The target is a bacterial CopG family transcriptional regulator.

Target sequence: MDIDRAMVSPGSVFATPAEVCNSSELTLEQKVEILRRWEYDARELQVAADENMAGGEAVSLEDVLAALHQLGDGAGPSTPIKQ

Starting antibody Fv, numbered sequentially along each chain: VH: EVQLVQSGAEVKKPGASVKVSCKASGYTSDKDYVYWVRQAPGQGLEWIGEILIVIDLKNFNEKFKSRATLTVDTSTSTAYLELSSLRSEDTAVYYCAREQLKTYWGQGTLVTVSS VL: DIQMTQSPSSLSASVGDRVTITCKASQNISKYLAWFQQKPGKAPKGLIYSASKLQSGVPSRFSGSGSGTDFTLTISSLQPEDFATYYCQQGFSRPRTFGQGTKVEIK

Backbone model:
């Protein structure tokens, strides 16, 4: 995968925030970083949806925060796989 | 339209700890970040660390990681920074900030560390 | 850590002047840049978020532009109340980092 693109445009690389959590190619730090970028994008899309109806396709902020929460609850040592 | 009110100025001796509070009022969300910044006299802004409230996700500037503790009491909408093992170079104004997309700042808390 | 470098460190300008402050990131930070204003003895105040979006209550003479590594804050017609120090901050990665500040003085 293109990790650099995931860091600046996560929705172009992953279909859902959960896919970031489940990636075997990413470190824990990379997963958190990507999801934090996605979080900013989700917050901005909520503002855009209020202005022009474009937000119907956006990943919800709740989905991103749930993925971040999953990493905090289930994260072991810095490994790319779930226990 | 969130307002952040911080606790009053503190004078501490080297080796002590300080705990600064930051109470939010008005419209807030637990999906916000609360972060802390300090400013030494005549200097720029230095980021200390943050909490993403709803999931208690914390991040620190490595410089402060061993001495800083960040907490939030959601029942009172109050965030806390505790900084231990104080030195004279910790003398600064300490600010809390609350961020959604927009950022709102507390008024600052002067912490003076002197013998 | 991502370094943020502001130019100039200080400037003097007259009321009515167009003022431009630049901020350069040591790596691509997309649009995750904020601008803050700080008047002497006061807390910082948010001006711009997401590189170009004006925070509520900020006068329209303030604008931001840029993406990637190079960012600009512009004041289209400087007013006496704009005497302050201006900081950029990146929110792309942690730790969050600030530029060193640009002091704007009114002649």
């Amino acid at each position: 995968m293109d990790i650099d693109r995931a860091m600046v445009s996560p929705g172009s690389v992953f279909a859902t925030p959960a896919e970031v959590c489940n990636s075997s190619e990413l470190t824990l730090e990379q997963k958190v970083e990507i999801l934090r970028r996605w979080e900013y994008d989700a917050r901005e899309l909520q503002v855009a949806a209020d202005e022009n109806m474009a937000g119907g396709e956006a990943v919800s902020l709740e989905d991103v925060l749930a993925a971040l929460h999953q990493l905090g609850d289930g994260a072991g040592p810095s490994t790319p796989i779930k226990q | 339209e969130v307002q952040l009110v911080q606790s009053g100025a503190e004078v501490k001796k080297p080796g002590a700890s300080v705990k600064v509070s930051c109470k939010a009022s008005g419209y807030t969300s637990d999906k916000d970040y609360v972060y802390w910044v300090r400013q030494a006299p005549g200097q720029g802004l230095e980021w200390i660390g943050e909490i993403l409230i709803v999931i208690d996700l914390k991040n620190f500037n490595e410089k402060f990681k061993s001495r800083a503790t960040l907490t939030v009491d959601t029942s009172t909408s109050t965030a806390y920074l505790e900084l231990s093992s104080l030195r004279s170079e910790d003398t600064a104004v300490y600010y809390c900030a609350r961020e959604q997309l927009k950022t709102y700042w507390g008024q600052g808390t002067l912490v003076t560390v002197s013998s | 850590d991502i370094q943020m470098t502001q130019s100039p460190s200080s400037l003097s300008a007259s009321v009515g002047d167009r003022v431009t402050i630049t901020c350069k990131a040591s790596q691509n930070i997309s649009k995750y840049l904020a601008w803050f204003q700080q008047k002497p003895g006061k807390a910082p105040k948010g001006l711009i978020y997401s590189a170009s979006k004006l925070q509520s209550g900020v006068p329209s003479r303030f604008s931001g532009s840029g993406s990637g590594t190079d960012f600009t804050l512009t004041i289209s017609s400087l007013q006496p109340e704009d005497f302050a120090t201006y900081y950029c901050q990146q929110g792309f990665s942690r730790p969050r980092t600030f530029g060193q500040g640009t002091k704007v003085e009114i002649k």

All structures and binding outcomes described here are computed, not measured.

## Light-chain Ser93 to alanine

The first variant has alanine in place of light-chain Ser93, a CDR-L3 residue that grazes target Glu33. Were the binder to take on this mutation, the predicted result would be essentially no change in binding. Alanine makes no lasting contact, suggesting that the hydroxyl contributes little. The starting design remains the parent.

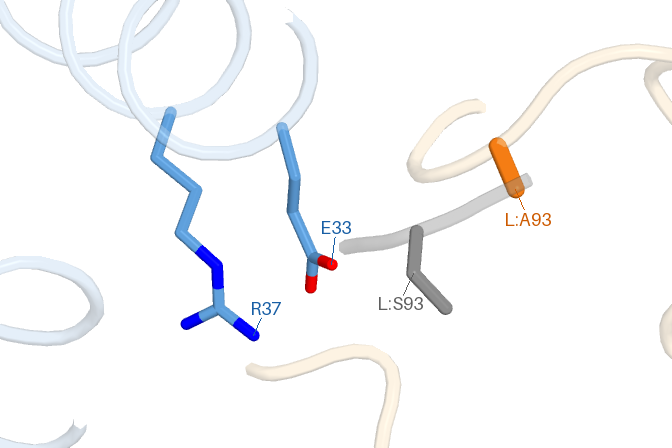
Alanine (orange) in place of light-chain Ser93 (gray), with target Glu33 and Arg37 (blue). In every panel, a dashed line is a polar contact in that particular model; a bond that most other predictions lack is treated as absent in the text.

## Heavy-chain Leu101 to arginine

Arginine stands in place of heavy-chain Leu101, which rests against target Arg43 and Glu44 from CDR-H3. This variant is predicted to perform worse than the parent and is dropped. Its complex cannot be modelled reliably, so repulsion from Arg43 is only a possible cause.

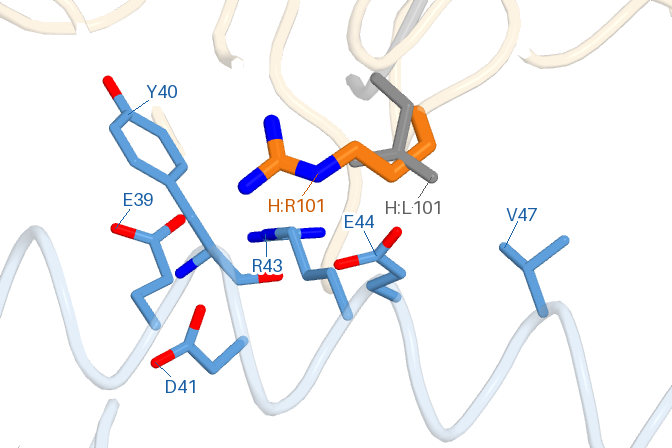
Arginine in place of heavy-chain Leu101, with target residues including Arg43 and Glu44.

## Light-chain Ser30 to threonine

In CDR-L1, threonine appears in place of light-chain Ser30, which has no persistent target contact. The computed effect is to leave binding much as it is. Threonine only brushes target Arg37, probably too lightly to matter, and the parent is kept.

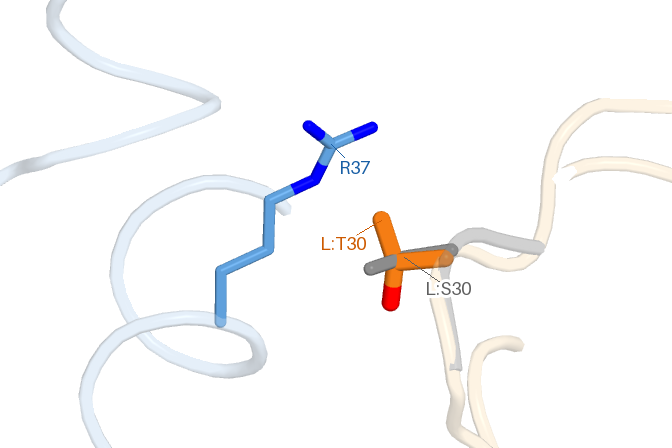
Threonine in place of light-chain Ser30, with target Arg37 and the parent overlaid on the new pose.

## Light-chain Ser50 to arginine

Light-chain Ser50, in CDR-L2, hydrogen-bonds to target Glu44. With arginine in its place, the binder is expected to hold the target more loosely than the parent does. No dependable pose emerges. Arginine complements glutamate in charge but may be too large here, and serine stays.

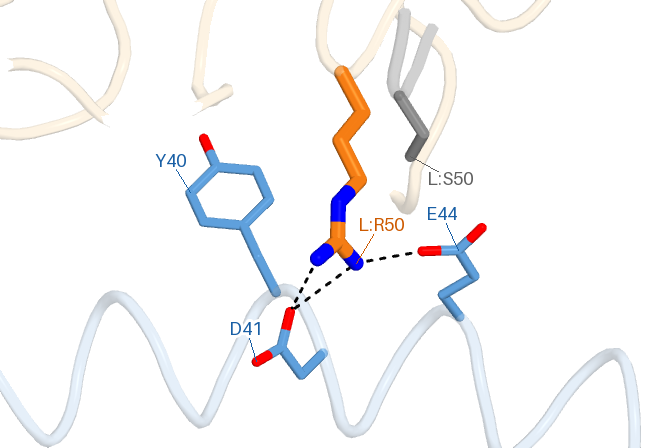
Arginine in place of light-chain Ser50, with target Tyr40, Asp41 and Glu44.

## Heavy-chain Leu52 to aspartate

Heavy-chain Leu52, in CDR-H2, lightly contacts target Glu39, Arg43 and Leu65. Carrying aspartate in its place, the binder is predicted to attach less firmly. The carboxylate lies near Glu39, where repulsion is likely. The pose shifts: heavy-chain Glu50 gains a salt bridge to target Arg36, but heavy-chain Lys31 loses its packing against target Leu61 and Glu62. The mutation is discarded.

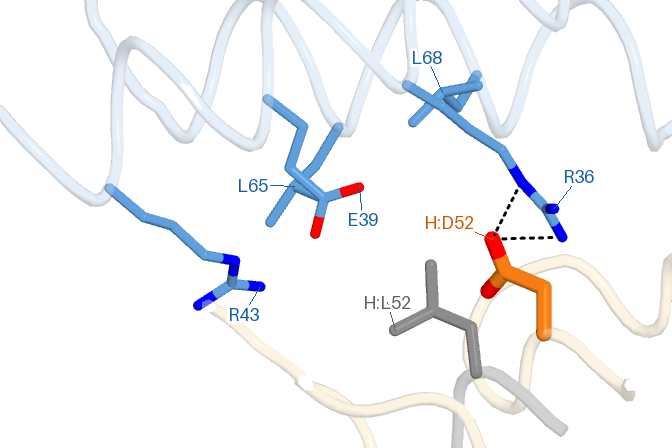
Aspartate in place of heavy-chain Leu52, with target residues including Glu39, Arg43 and Leu65.

## Light-chain Tyr32 to proline

This variant has proline in place of light-chain Tyr32, a CDR-L1 residue that lies against target Arg37 and Tyr40 and hydrogen-bonds to Asp41. As modelled, it binds about as tightly as the parent, which is retained. Proline keeps only the Tyr40 contact, while light-chain Lys31 transfers its packing from target Glu44 to Tyr40, perhaps compensating for the missing aromatic ring.

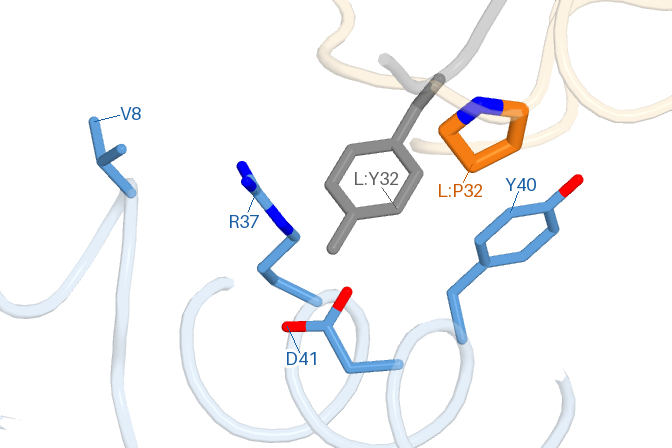
Proline in place of light-chain Tyr32, with target Val8, Arg37, Tyr40 and Asp41.

## Heavy-chain Ile55 to valine

Heavy-chain Ile55, in CDR-H2, sits against target Leu68 and His69. Were valine to take its place, predicted binding would be about the same. In a shifted pose, valine meets target Leu65 and His69, hydrogen-bonding to the latter through the backbone, and heavy-chain Leu52 settles against Leu65. This patch seems to accommodate either branched hydrophobic residue, and the parent stands.

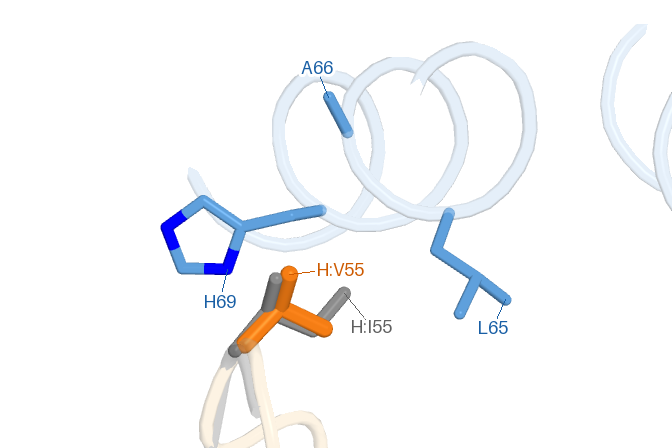
Valine in place of heavy-chain Ile55, with target Leu65, Ala66 and His69 and the parent overlaid on the new pose.

## Light-chain Phe92 to leucine

Leucine is introduced in place of light-chain Phe92, which leans on target Arg37 from CDR-L3. The variant's computed performance is on par with the parent's, so it is not adopted. Leucine contacts target Arg37 and Tyr40, implying that packing here needs no aromatic ring.

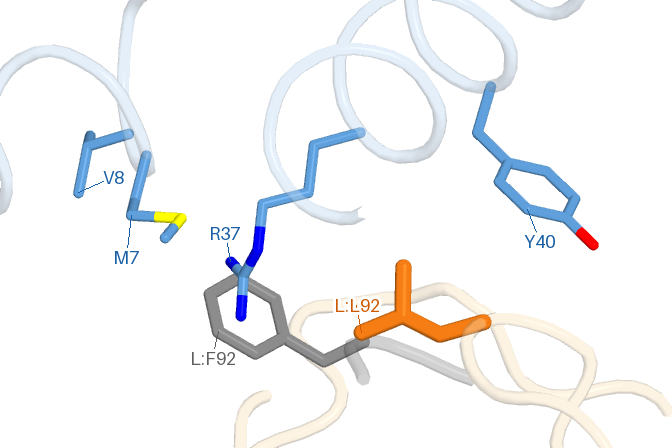
Leucine in place of light-chain Phe92, with target Met7, Val8, Arg37 and Tyr40.

## Light-chain Asn28 to glutamate

This variant carries glutamate in place of light-chain Asn28, a CDR-L1 residue without a stable target contact. The predicted effect is to strengthen binding, and the variant becomes the parent. Glutamate also lacks a stable contact in this model, although heavy-chain Tyr33 now rests against target Arg43. The contacts do not clearly explain the gain, and longer-range electrostatic attraction is one possibility.

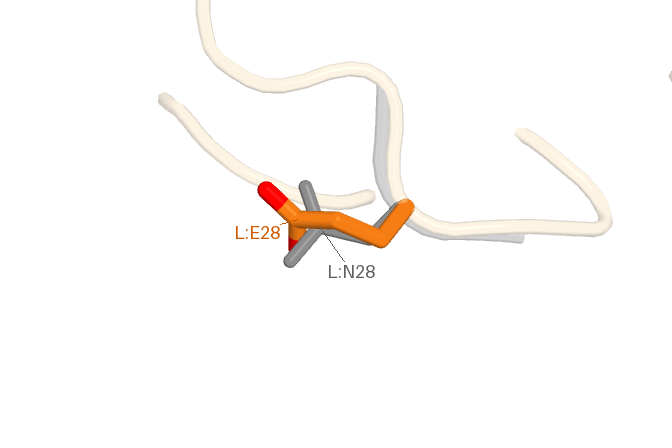
Glutamate in place of light-chain Asn28, with the previous parent overlaid on the new pose and no target residue near enough to draw.

## Light-chain Ser50 to asparagine

Asparagine is placed at light-chain position 50, where serine hydrogen-bonds to target Glu44. After this mutation, the modelled binder holds the target more loosely than the parent does, and serine is kept. Asparagine still bonds to Glu44, so the contacts leave the loss unexplained. Together with the arginine result, it suggests a preference for a small side chain.

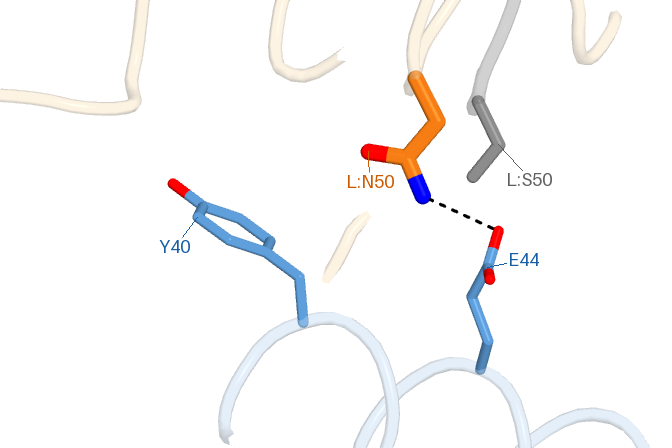
Asparagine in place of light-chain Ser50, with target Tyr40 and Glu44.

## Heavy-chain Leu101 to arginine, with light-chain Glu28

In the current parent, heavy-chain Leu101 nestles among target Tyr40, Arg43, Glu44 and Val47. Carrying arginine in its place, the binder is expected to attach less firmly. Arginine retains only the Arg43 contact, and heavy-chain Tyr33 loses its packing there. A compact nonpolar side chain apparently fits this helical surface better than a long charged one, so leucine stays.

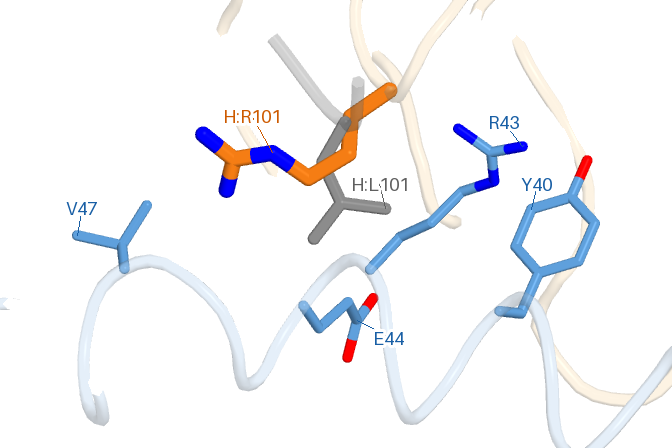
Arginine in place of heavy-chain Leu101, with target Tyr40, Arg43, Glu44 and Val47.

## Light-chain Phe92 to leucine, with light-chain Glu28

Leucine again stands in place of light-chain Phe92, which now contacts target Glu33 and Arg37. This variant is predicted to bind more tightly than the parent and succeeds it. Leucine lies against target Arg36 and Arg37, plausibly along their aliphatic stems. Since the same mutation is neutral without light-chain Glu28, its benefit may depend on that background.

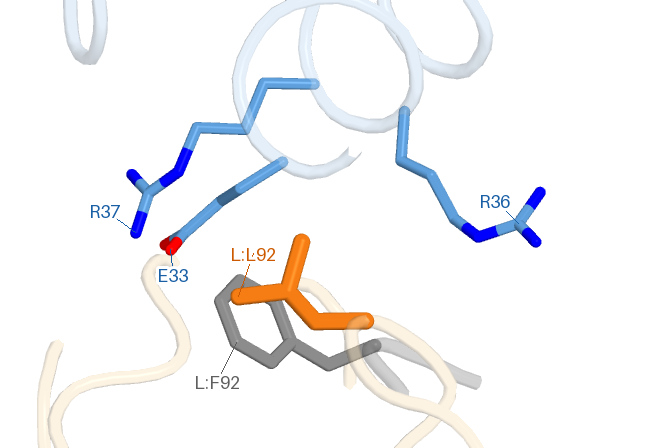
Leucine in place of light-chain Phe92, with target Glu33, Arg36 and Arg37.

## Light-chain Leu92 to aspartate

The newly adopted light-chain Leu92 contacts target Arg36 and Arg37. Were the binder to take aspartate in its place, the computed result would be weaker binding. Aspartate forms a salt bridge with Arg37 but approaches the like-charged target Glu33. The pose moves, and target Tyr40 exchanges its hydrogen bond with light-chain Gly91 for contacts with light-chain Ser50. Repulsion and lost packing probably outweigh the salt bridge, and leucine is retained.

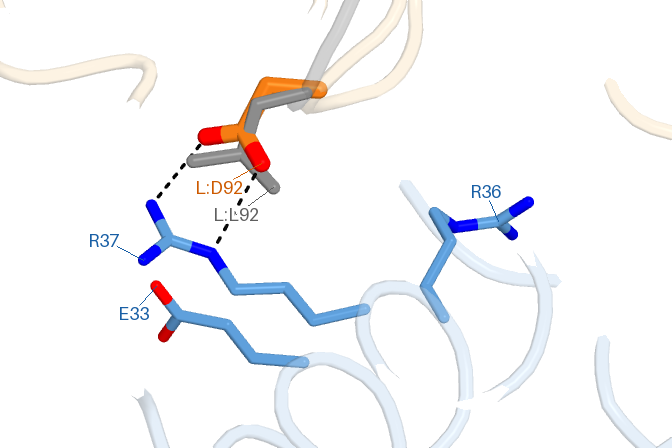
Aspartate in place of light-chain Leu92, with target Glu33, Arg36 and Arg37.

## Heavy-chain Gln100 to tyrosine

In CDR-H3, tyrosine appears in place of heavy-chain Gln100, which skims target Arg43 and Gln46. The variant is predicted to perform better than the parent and is carried forward. Tyrosine presses against target Arg43, Val47 and Leu61, its ring probably covering nonpolar surface that glutamine leaves unused.

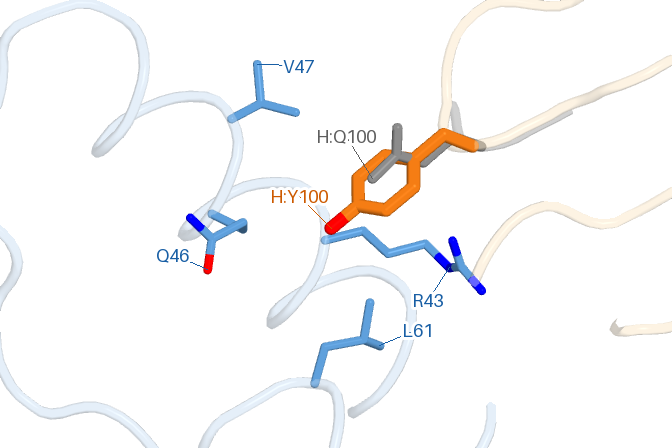
Tyrosine in place of heavy-chain Gln100, with target Arg43, Gln46, Val47 and Leu61.

## Light-chain Tyr32 to histidine

Light-chain Tyr32 lies against target Arg37 and Tyr40, hydrogen-bonding to Asp41 and the Arg37 backbone. With histidine in its place, the binder is expected to hold on about as tightly as the parent, which is kept. Histidine preserves the packing but neither hydrogen bond, and light-chain Leu92 loses its packing against target Arg36. As with proline, tyrosine's hydrogen bonding appears dispensable.

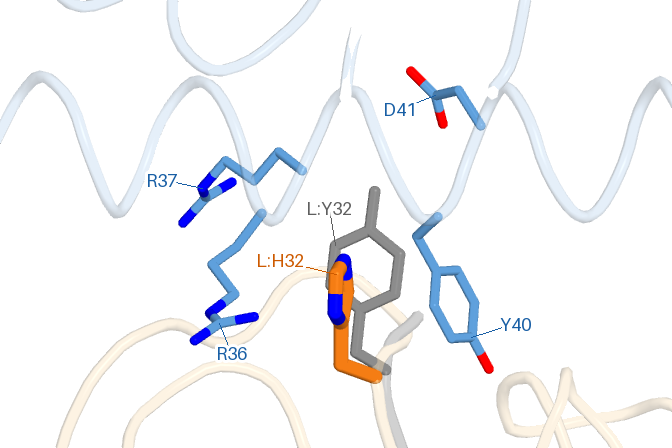
Histidine in place of light-chain Tyr32, with target Arg36, Arg37, Tyr40 and Asp41.

## The resulting design

The best design combines light-chain Glu28 and Leu92 with heavy-chain Tyr100. Its interface is modelled with confidence, and its predicted binding is far better than that of the starting design.

Final sequence: VH: EVQLVQSGAEVKKPGASVKVSCKASGYTSDKDYVYWVRQAPGQGLEWIGEILIVIDLKNFNEKFKSRATLTVDTSTSTAYLELSSLRSEDTAVYYCAREYLKTYWGQGTLVTVSS VL: DIQMTQSPSSLSASVGDRVTITCKASQEISKYLAWFQQKPGKAPKGLIYSASKLQSGVPSRFSGSGSGTDFTLTISSLQPEDFATYYCQQGLSRPRTFGQGTKVEIK

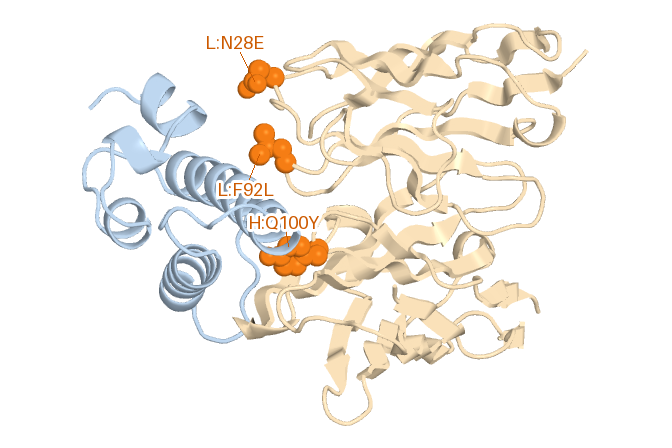
The final complex, with the target pale blue, the binder pale orange and the mutated side chains as orange spheres.

The predictions favor uncharged packing against the target's helices, supported by complementary charges. On the heavy chain, this means an aromatic residue at 100 and leucine at 101, together covering target Arg43, Glu44, Val47 and Leu61, with isoleucine or valine at 55 beside target His69. Heavy-chain Lys31 pairs with target Glu62, and heavy-chain Tyr33 hydrogen-bonds to target Arg36 and Glu39, although neither position is varied.

On the light chain, the predictions favor a small hydrogen-bonding residue at 50, leucine at 92 and glutamate at 28, which forms a salt bridge with target Arg37 in the final model. Light-chain Lys31, also unvaried, pairs with target Asp41 and Glu44, while position 32 tolerates proline or histidine, both of which keep contact with target Tyr40. The predictions disfavor larger residues at light-chain 50, and charged replacements for hydrophobic residues near a like charge on the target: aspartate at heavy-chain 52 or light-chain 92, and arginine at heavy-chain 101.